# Reshaping a nanobody against an anti-sigma factor antagonist

The nanobody covers a patch of helices and adjoining loops on its target, an anti-sigma factor antagonist. Polar side chains lie there beside a stretch of hydrophobic ones.

Target sequence: MAETEGAAVPERLLITRTTTGDGVSLVVLAGEVDLDGSGRLREVLLASVESAPGTVVDFGEVGFLDSSGINVLISAHRAAESRGVWFRLAAPRDAVERVLRLVGVDALIPCYPSVERALTA

Starting nanobody: QVQLVESVGGLVQPGDSLRLSCAASGPTSGVDAIAWFRQVPGKEREFVSHIFDAGFTVYADSVEGRFTISRDSAKRTVYLQMNTLAPEDTAAYYCAALRFGGINIRAPEEYDSWGQGTLVTVSS

Computed backbone of the complex, before any changes:
């Protein structure tokens, strides 16, 4: 018995991209950032870096982040540096903040306690 | 399921340098990071260094500034350049691949593929 391609599969990561009045890309994440969602996240973040003077990634509704997601963030950061645009993280909750600190990525990528702070830094 | 093979280690004098390599073969899709650990007989494996697929590197305090981890994606190989070696660096060195979904890069329990190990001896 094979599963059909027509069955809906709930997304574990929701990604919403909007643009501020200043042209900054705001990427809002909800759910879990892991291998399942990392490919889509990578595409969105690289597109944001390519098209905007700055990108903010809002982690306010993210409950989980693993090494796959970390690699995506590092890749987007390096792409932003290469283009001379900025890339910032915002509003990580306790679990995500601890992972970022444990790995040391919070020293590599600027991280702010709120989206407002990330936008006005 | 990824297979890891370390280069031959060696016997060196204090202050010398040595470069180890770790060649990866088999299924490397989804391998987010490769690390080096070392082990002195009778002790637990000790974290040495880690490199994420995207290039970010992490070092144990005891080796930072002396050791450098790097990778060559075309050769599927990770290197550990060890400079200013001292007798306390004597150990069996292992490369390892982070398990799917791993987070704590310093904990050997997070790694599910290991090389056979290679001995580095720094004379005292």
């Amino acid at each position: 018995m094979a599963e059909t391609e027509g069955a809906a599969v709930p997304e574990r990561l929701l990604i919403t991209r909007t643009t501020t009045g200043d042209g900054v890309s705001l990427v809002v994440l909800a759910g879990e950032v892991d291998l399942d969602g990392s490919g889509r996240l990578r595409e969105v973040l690289l597109a944001s870096v390519e098209s905007a003077p700055g990108t903010v990634v809002d982690f306010g509704e993210v409950g989980f982040l693993d090494s796959s997601g970390i690699n995506v963030l590092i890749s987007a950061h390096r792409a932003a540096e290469s283009r001379g645009v900025w890339f910032r993280l915002a509003a990580p909750r306790d679990a995500v903040e601890r992972v970022l600190r444990l790995v040391g990525v919070d020293a590599l990528i600027p991280c702010y306690p709120s989206v407002e702070r990330a936008l006005t830094a | 399921q990824v297979q890891l093979v370390e280069s031959v280690g060696g016997l060196v004098q204090p202050g010398d340098s040595l470069r180890l390599s770790c060649a990866a073969s088999g299924p490397t899709s989804g391998v987010d990071a490769i690390a080096w650990f070392r082990q002195v007989p009778g002790k637990e494996r000790e974290f040495v260094s880690h490199i994420f697929d995207a290039g970010f590197t992490v070092y144990a305090d005891s080796v930072e500034g002396r050791f450098t981890i790097s990778r060559d994606s075309a050769k599927r190989t990770v290197y550990l350049q060890m400079n200013t070696l001292a007798p306390e660096d004597t150990a069996a060195y292992y490369c390892a691949a982070l398990r799917f979904g791993g987070i704590n890069i310093r904990a050997p329990e997070e790694y599910d593929s290991w090389g056979q190990g290679t001995l580095v001896t720094v004379s005292s």

Numbering runs sequentially along each chain, without an antibody scheme. Every structure here is a model, and every binding effect is computed from it rather than measured. Each design mutates the baseline, the best nanobody so far, and replaces it only by outperforming it.

## Asparagine in place of Ala54

Ala54, in CDR2, rests against the target's Asn71 and Ile74, and its backbone hydrogen-bonds to Asn71 and Arg78. What does a larger, polar side chain do here?

Prediction: The design binds much more weakly, with no reliable pose. Alanine probably occupies a space too tight for asparagine.

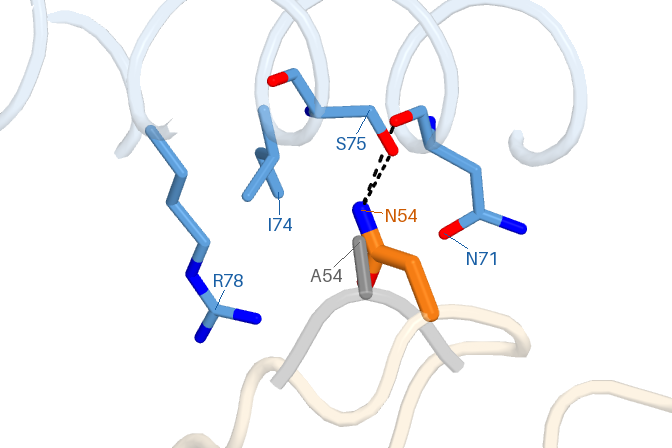
Asparagine in place of Ala54 near target Asn71, Ile74 and Arg78, with the old side chain gray, the new one orange and target residues blue. These views use one predicted model apiece and draw its polar contacts as dashes; some don't hold up in repeat predictions, and the text doesn't count them.

## Leucine in place of Asp32

Asp32, in CDR1, hydrogen-bonds to the target's Ser67, Ser68 and Asn71. Can a hydrophobic residue of similar size stand in?

Prediction: The modelled interaction gets weaker, and the pose is uncertain. Leucine's side chain cannot accept hydrogen bonds, which likely leaves these polar partners unsatisfied.

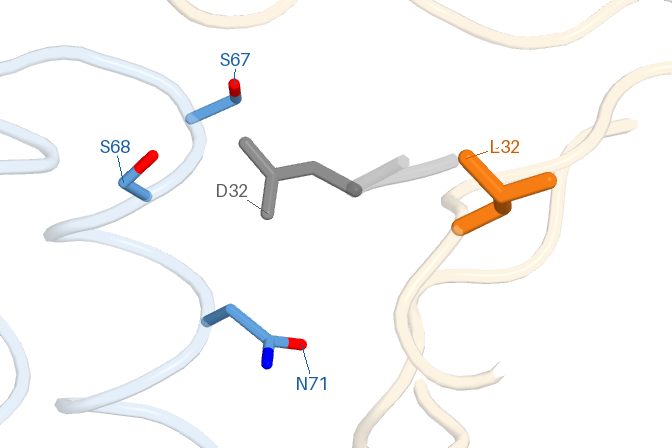
Leucine in place of Asp32, beside target Ser67, Ser68 and Asn71.

## Arginine in place of Asp32, serine in place of Ala54, lysine in place of Phe56

Asp32 and Ala54 both reach the target's Asn71, while Phe56, in CDR2, lies on its Ile74, Val103, Gly104, Val105 and Leu108. How do these mutations fare together?

Prediction: This is a far poorer predicted binder, without a dependable pose. Reversing a charge and putting lysine on a hydrophobic patch are both plausible costs, but neither is isolated.

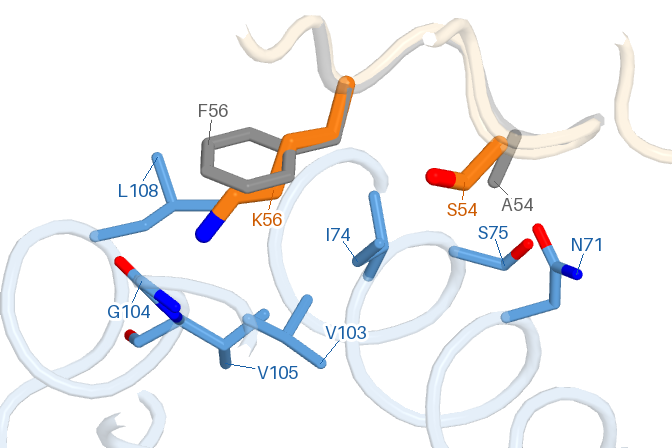
Lysine in place of Phe56 and serine in place of Ala54, overlaid on the baseline pose near target Asn71, Ile74 and Val105.

## Lysine in place of Val58

Val58, in CDR2, only grazes the target's Val103. Does a long, charged side chain matter at this edge?

Prediction: The design is predicted to bind much more tightly and becomes the baseline. Lysine merely brushes target Val103 and Gly104, and the binder's Ile103 loses touch with target Val99. These contacts do not explain the gain.

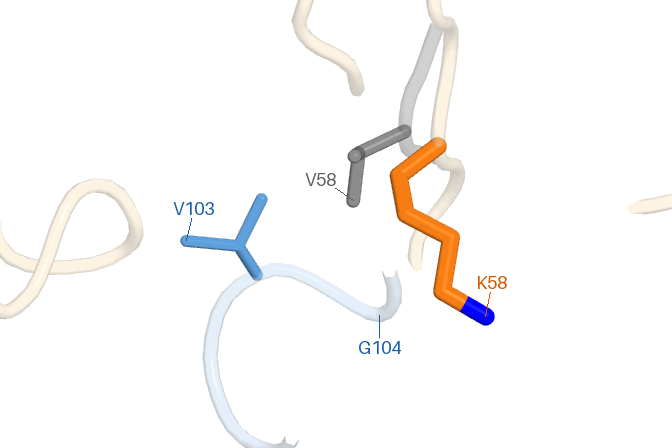
Lysine in place of Val58, near target Val103 and Gly104.

## Leucine in place of Phe100

Phe100, in CDR3, leans on the target's Leu35. Is a smaller hydrophobic residue enough?

Prediction: Modelled binding weakens. Leucine still meets Leu35, and the binder's Ile103 regains target Val99, so no lost partner accounts for the drop. An aromatic ring may fill this space better.

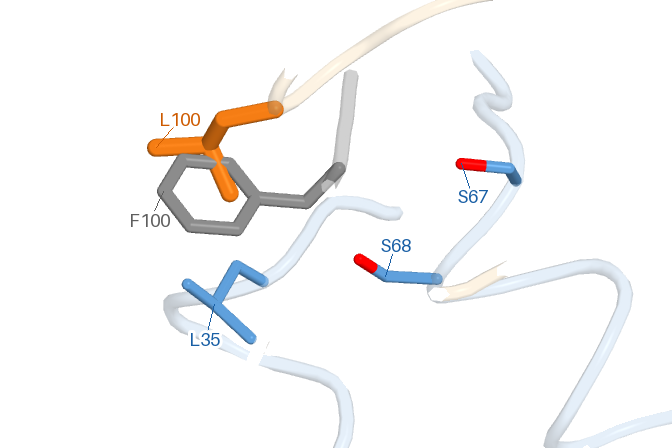
Leucine in place of Phe100, with target Leu35, Ser67 and Ser68.

## Glutamate in place of Asp32

Asp32 nestles against the target's Ser67 and Ser68, hydrogen-bonding to both and to Asn71. What if its charge stays but its reach grows?

Prediction: The modelled interaction gets much weaker. Glutamate keeps bonds to both serines and a backbone bond to Asn71, but loses the side-chain bonds to Asn71 and the Ser68 backbone. The binder's Phe100 also leaves target Leu35. Length evidently matters, beyond charge alone.

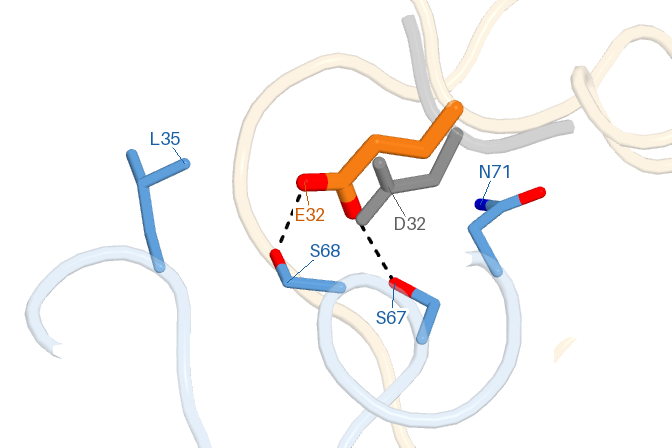
Glutamate in place of Asp32, with target Leu35, Ser67, Ser68 and Asn71.

## Leucine in place of Phe52, leucine in place of Phe100, tyrosine in place of Gly101

Phe52, in CDR2, sits against the target's Ser67, Ile70, Asn71, Ile74 and Val103. Phe100 touches target Leu35, and the backbone of Gly101 bonds to target Ser67. What follows from removing two rings and adding another?

Prediction: The design binds far more weakly and has no trustworthy pose. Leucine at 100 is unfavorable alone, but the other mutations' shares cannot be separated.

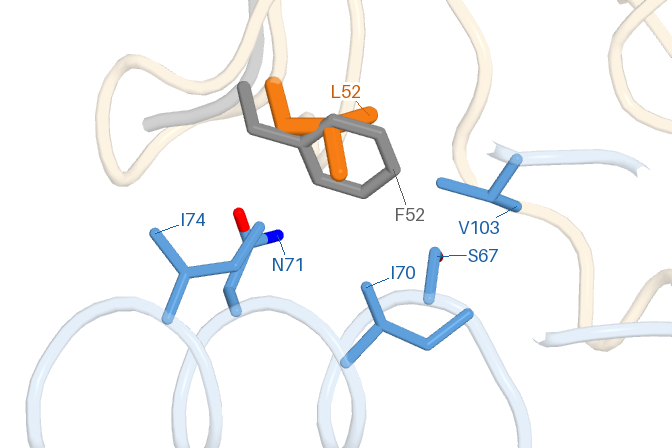
Leucine in place of Phe52, among target Ser67, Ile70, Asn71, Ile74 and Val103.

## Tryptophan in place of Phe52

Phe52 spans the target from Ser67 to Ile74 and Val103. How does a larger ring fit?

Prediction: It makes a poorer predicted binder. Tryptophan reaches the same partners, while the binder's Asp32 no longer presses against target Ser68. The extra bulk may nudge the neighboring polar contacts out of position.

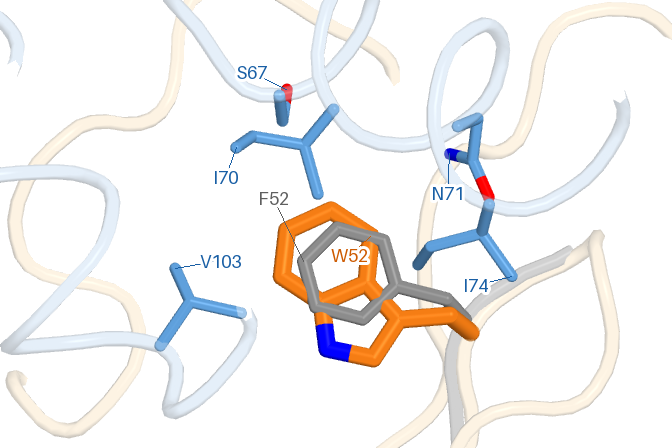
Tryptophan in place of Phe52, facing target Ser67, Ile70, Asn71, Ile74 and Val103.

## Tyrosine in place of Asp32, tyrosine in place of Ala54, tryptophan in place of Lys58

Asp32 bonds to the target's serines, Ala54 lies against its Asn71 and Ile74, and Lys58 skims its Val103 and Gly104. What happens when all become aromatic?

Prediction: Modelled binding is much weaker, with no convincing pose. Crowding at 32 and 54 would fit the earlier designs, though no single mutation can be blamed.

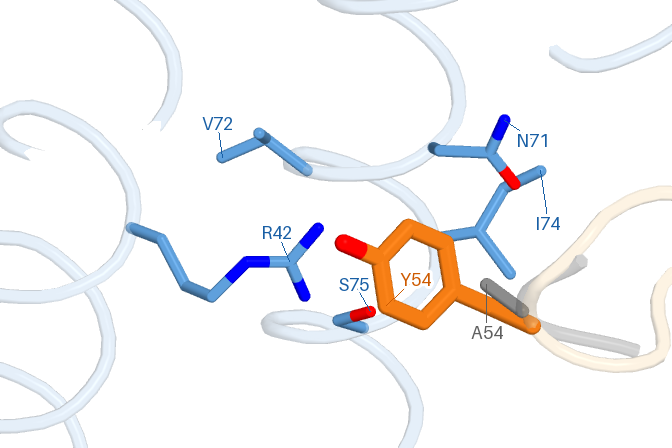
Tyrosine in place of Ala54, overlaid on the baseline pose near target Asn71, Ile74 and Ser75.

## Glycine in place of Lys58

Lys58 makes only glancing contact with the target's Val103 and Gly104. What comes of removing its side chain?

Prediction: The modelled interaction gets stronger, and glycine enters the baseline. It makes no lasting target contact. Since both lysine and glycine outperform valine, shedding that branched side chain may ease the local backbone, but the contacts offer no explanation.

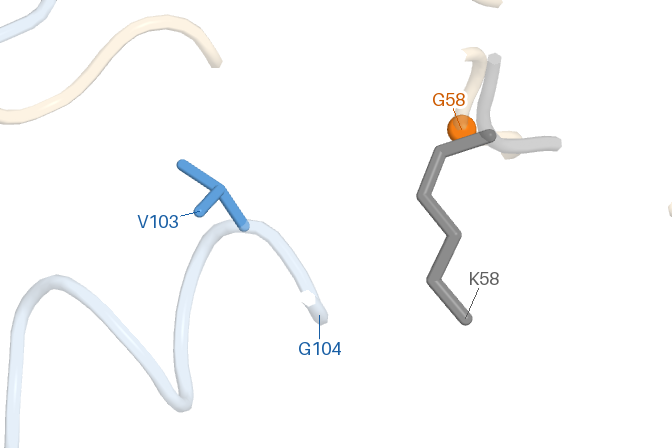
Glycine in place of Lys58, near target Val103 and Gly104.

## Tyrosine in place of Phe100

Phe100 rests on the target's Leu35. Does adding a hydroxyl change anything?

Prediction: Binding is essentially unchanged, so the baseline keeps phenylalanine. Tyrosine touches Leu35 only lightly, yet outperforms the expectation set by leucine, suggesting that either ring serves here.

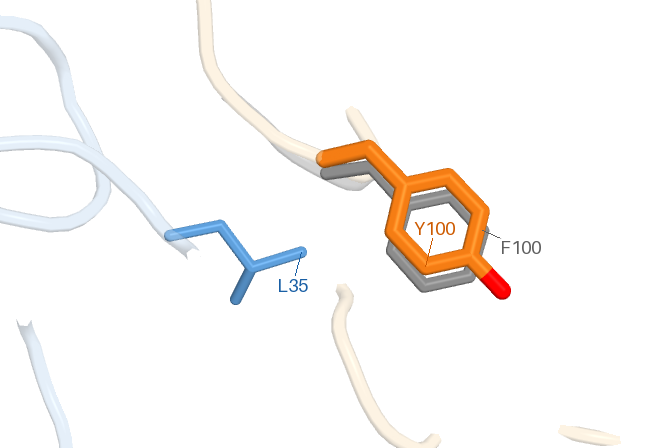
Tyrosine in place of Phe100, beside target Leu35.

## Serine in place of Phe52

Phe52 covers the target's Ile70, Ile74 and Val103, along with Ser67 and Asn71. Can a small, polar residue take over?

Prediction: The design is predicted to bind much more weakly, and no clear pose emerges. Serine probably leaves the hydrophobic surface uncovered. With tryptophan also poorer, phenylalanine appears well matched in size.

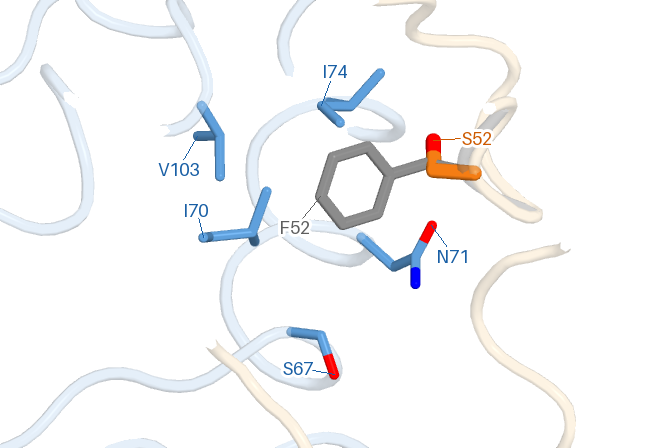
Serine in place of Phe52, overlaid on the baseline pose by target Ile70, Ile74 and Val103.

## Arginine in place of Gly102

The binder's Gly102, in CDR3, uses its backbone to hydrogen-bond with both the backbone and side chain of target Ser67. What does adding a side chain do?

Prediction: The result is a poorer predicted binder. Those bonds persist, and the binder's Asp32 and Gly101 gain bonds to target Asn71 and Ser67, respectively. The contacts do not explain the loss; perhaps the loop prefers glycine's freedom.

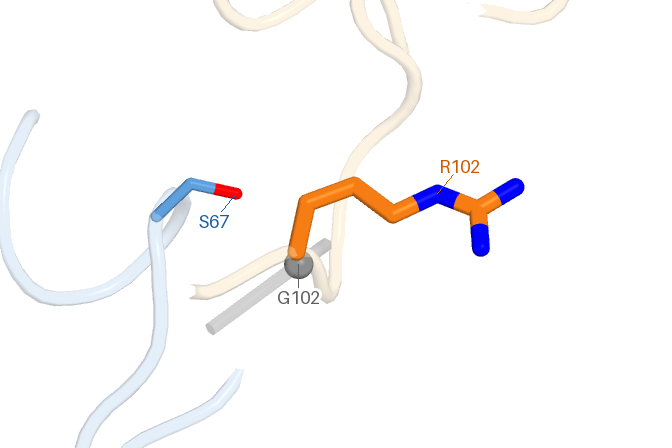
Arginine in place of Gly102, next to target Ser67.

## Arginine in place of Gly55, serine in place of Gly101, tyrosine in place of Gly102

Gly55 brushes the target's Arg78, Gly101 skims its Asp66, Ser67 and Ser68, and Gly102 bonds to Ser67. How do the loops respond to side chains at these glycines?

Prediction: The modelled interaction becomes far weaker, and the pose is unresolved. Crowding or backbone strain could be responsible, at any of these positions.

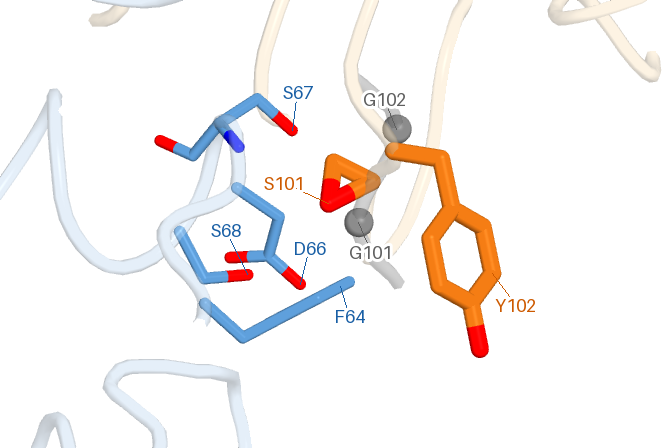
Tyrosine in place of Gly102 and serine in place of Gly101, overlaid on the baseline pose near target Phe64, Asp66, Ser67 and Ser68.

## Aspartate in place of Gly30, alanine in place of Thr57, tyrosine in place of Phe100

Gly30, in CDR1, and Thr57, in CDR2, have no persistent target contact, while Phe100 meets target Leu35. What is their combined effect when mutated?

Prediction: The design binds more tightly in the model, and all three mutations join the baseline. Asp30 and Ala57 make no stable target contact, and Tyr100 rests on Leu35. The binder's Gly101 gains a backbone bond to target Ser67, and its Ile103 settles against target Asp66. Tyrosine alone was neutral, so the other mutations may help position the loops, separately or in concert with it.

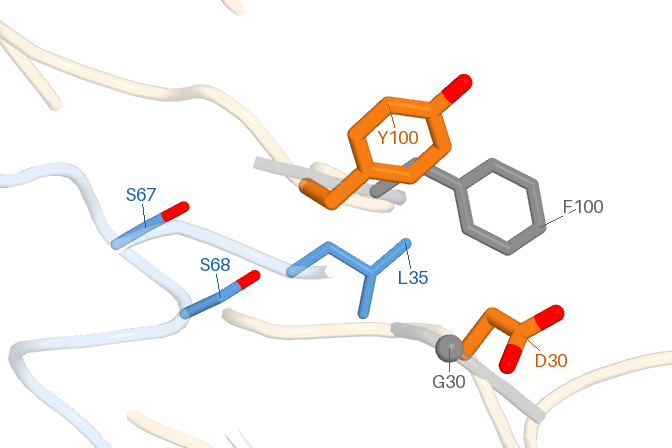
Tyrosine in place of Phe100 and aspartate in place of Gly30, with target Leu35, Ser67 and Ser68.

## Tyrosine in place of Gly55

The backbone of Gly55, in CDR2, now hydrogen-bonds to the target's Arg78. What does a ring do here?

Prediction: This is a much poorer predicted binder, lacking a reliable pose, so glycine stays. The loop may need a backbone shape that larger residues adopt poorly.

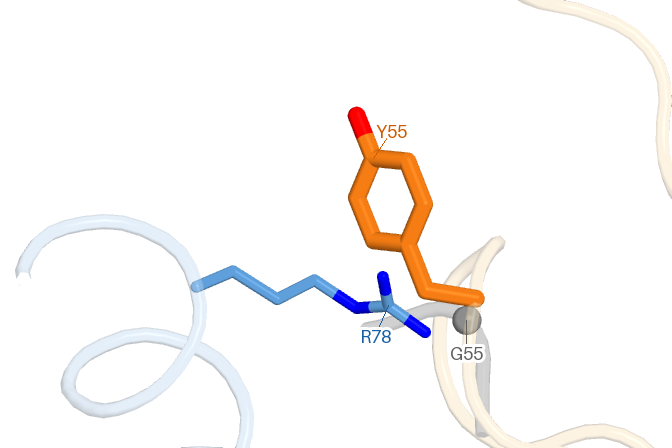
Tyrosine in place of Gly55, overlaid on the baseline pose beside target Arg78.

## What this target wants from a binder

The best design carries Asp30, Ala57, Gly58 and Tyr100. It has a confidently modelled interface and is predicted to bind much more tightly than the starting nanobody.

Final nanobody: QVQLVESVGGLVQPGDSLRLSCAASGPTSDVDAIAWFRQVPGKEREFVSHIFDAGFAGYADSVEGRFTISRDSAKRTVYLQMNTLAPEDTAAYYCAALRYGGINIRAPEEYDSWGQGTLVTVSS

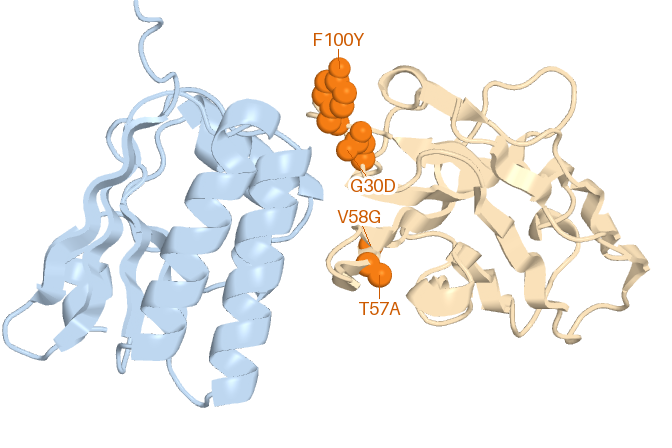
The whole final complex, with the target pale blue, the binder pale orange and side chains that differ from the start as orange spheres.

The predictions favor a short acidic residue, Asp32, against the target's Ser67 and Ser68, and phenylalanine at 52 over its Ile70, Ile74 and Val103. They favor small residues, Ala54 and Gly55, where the binder's backbone meets target Asn71 and Arg78, glycine at 102 beside target Ser67, and an aromatic ring at 100 against target Leu35. Phe56 and the binder's residues 103 to 105 cover further hydrophobic surface, though none is tested alone.

The predictions argue against lengthening Asp32 or making it hydrophobic, resizing Phe52, and adding bulk at 54, 55 or 102. The room for improvement appears to lie around the rim, notably at 58, where lysine is preferred to valine and glycine to both.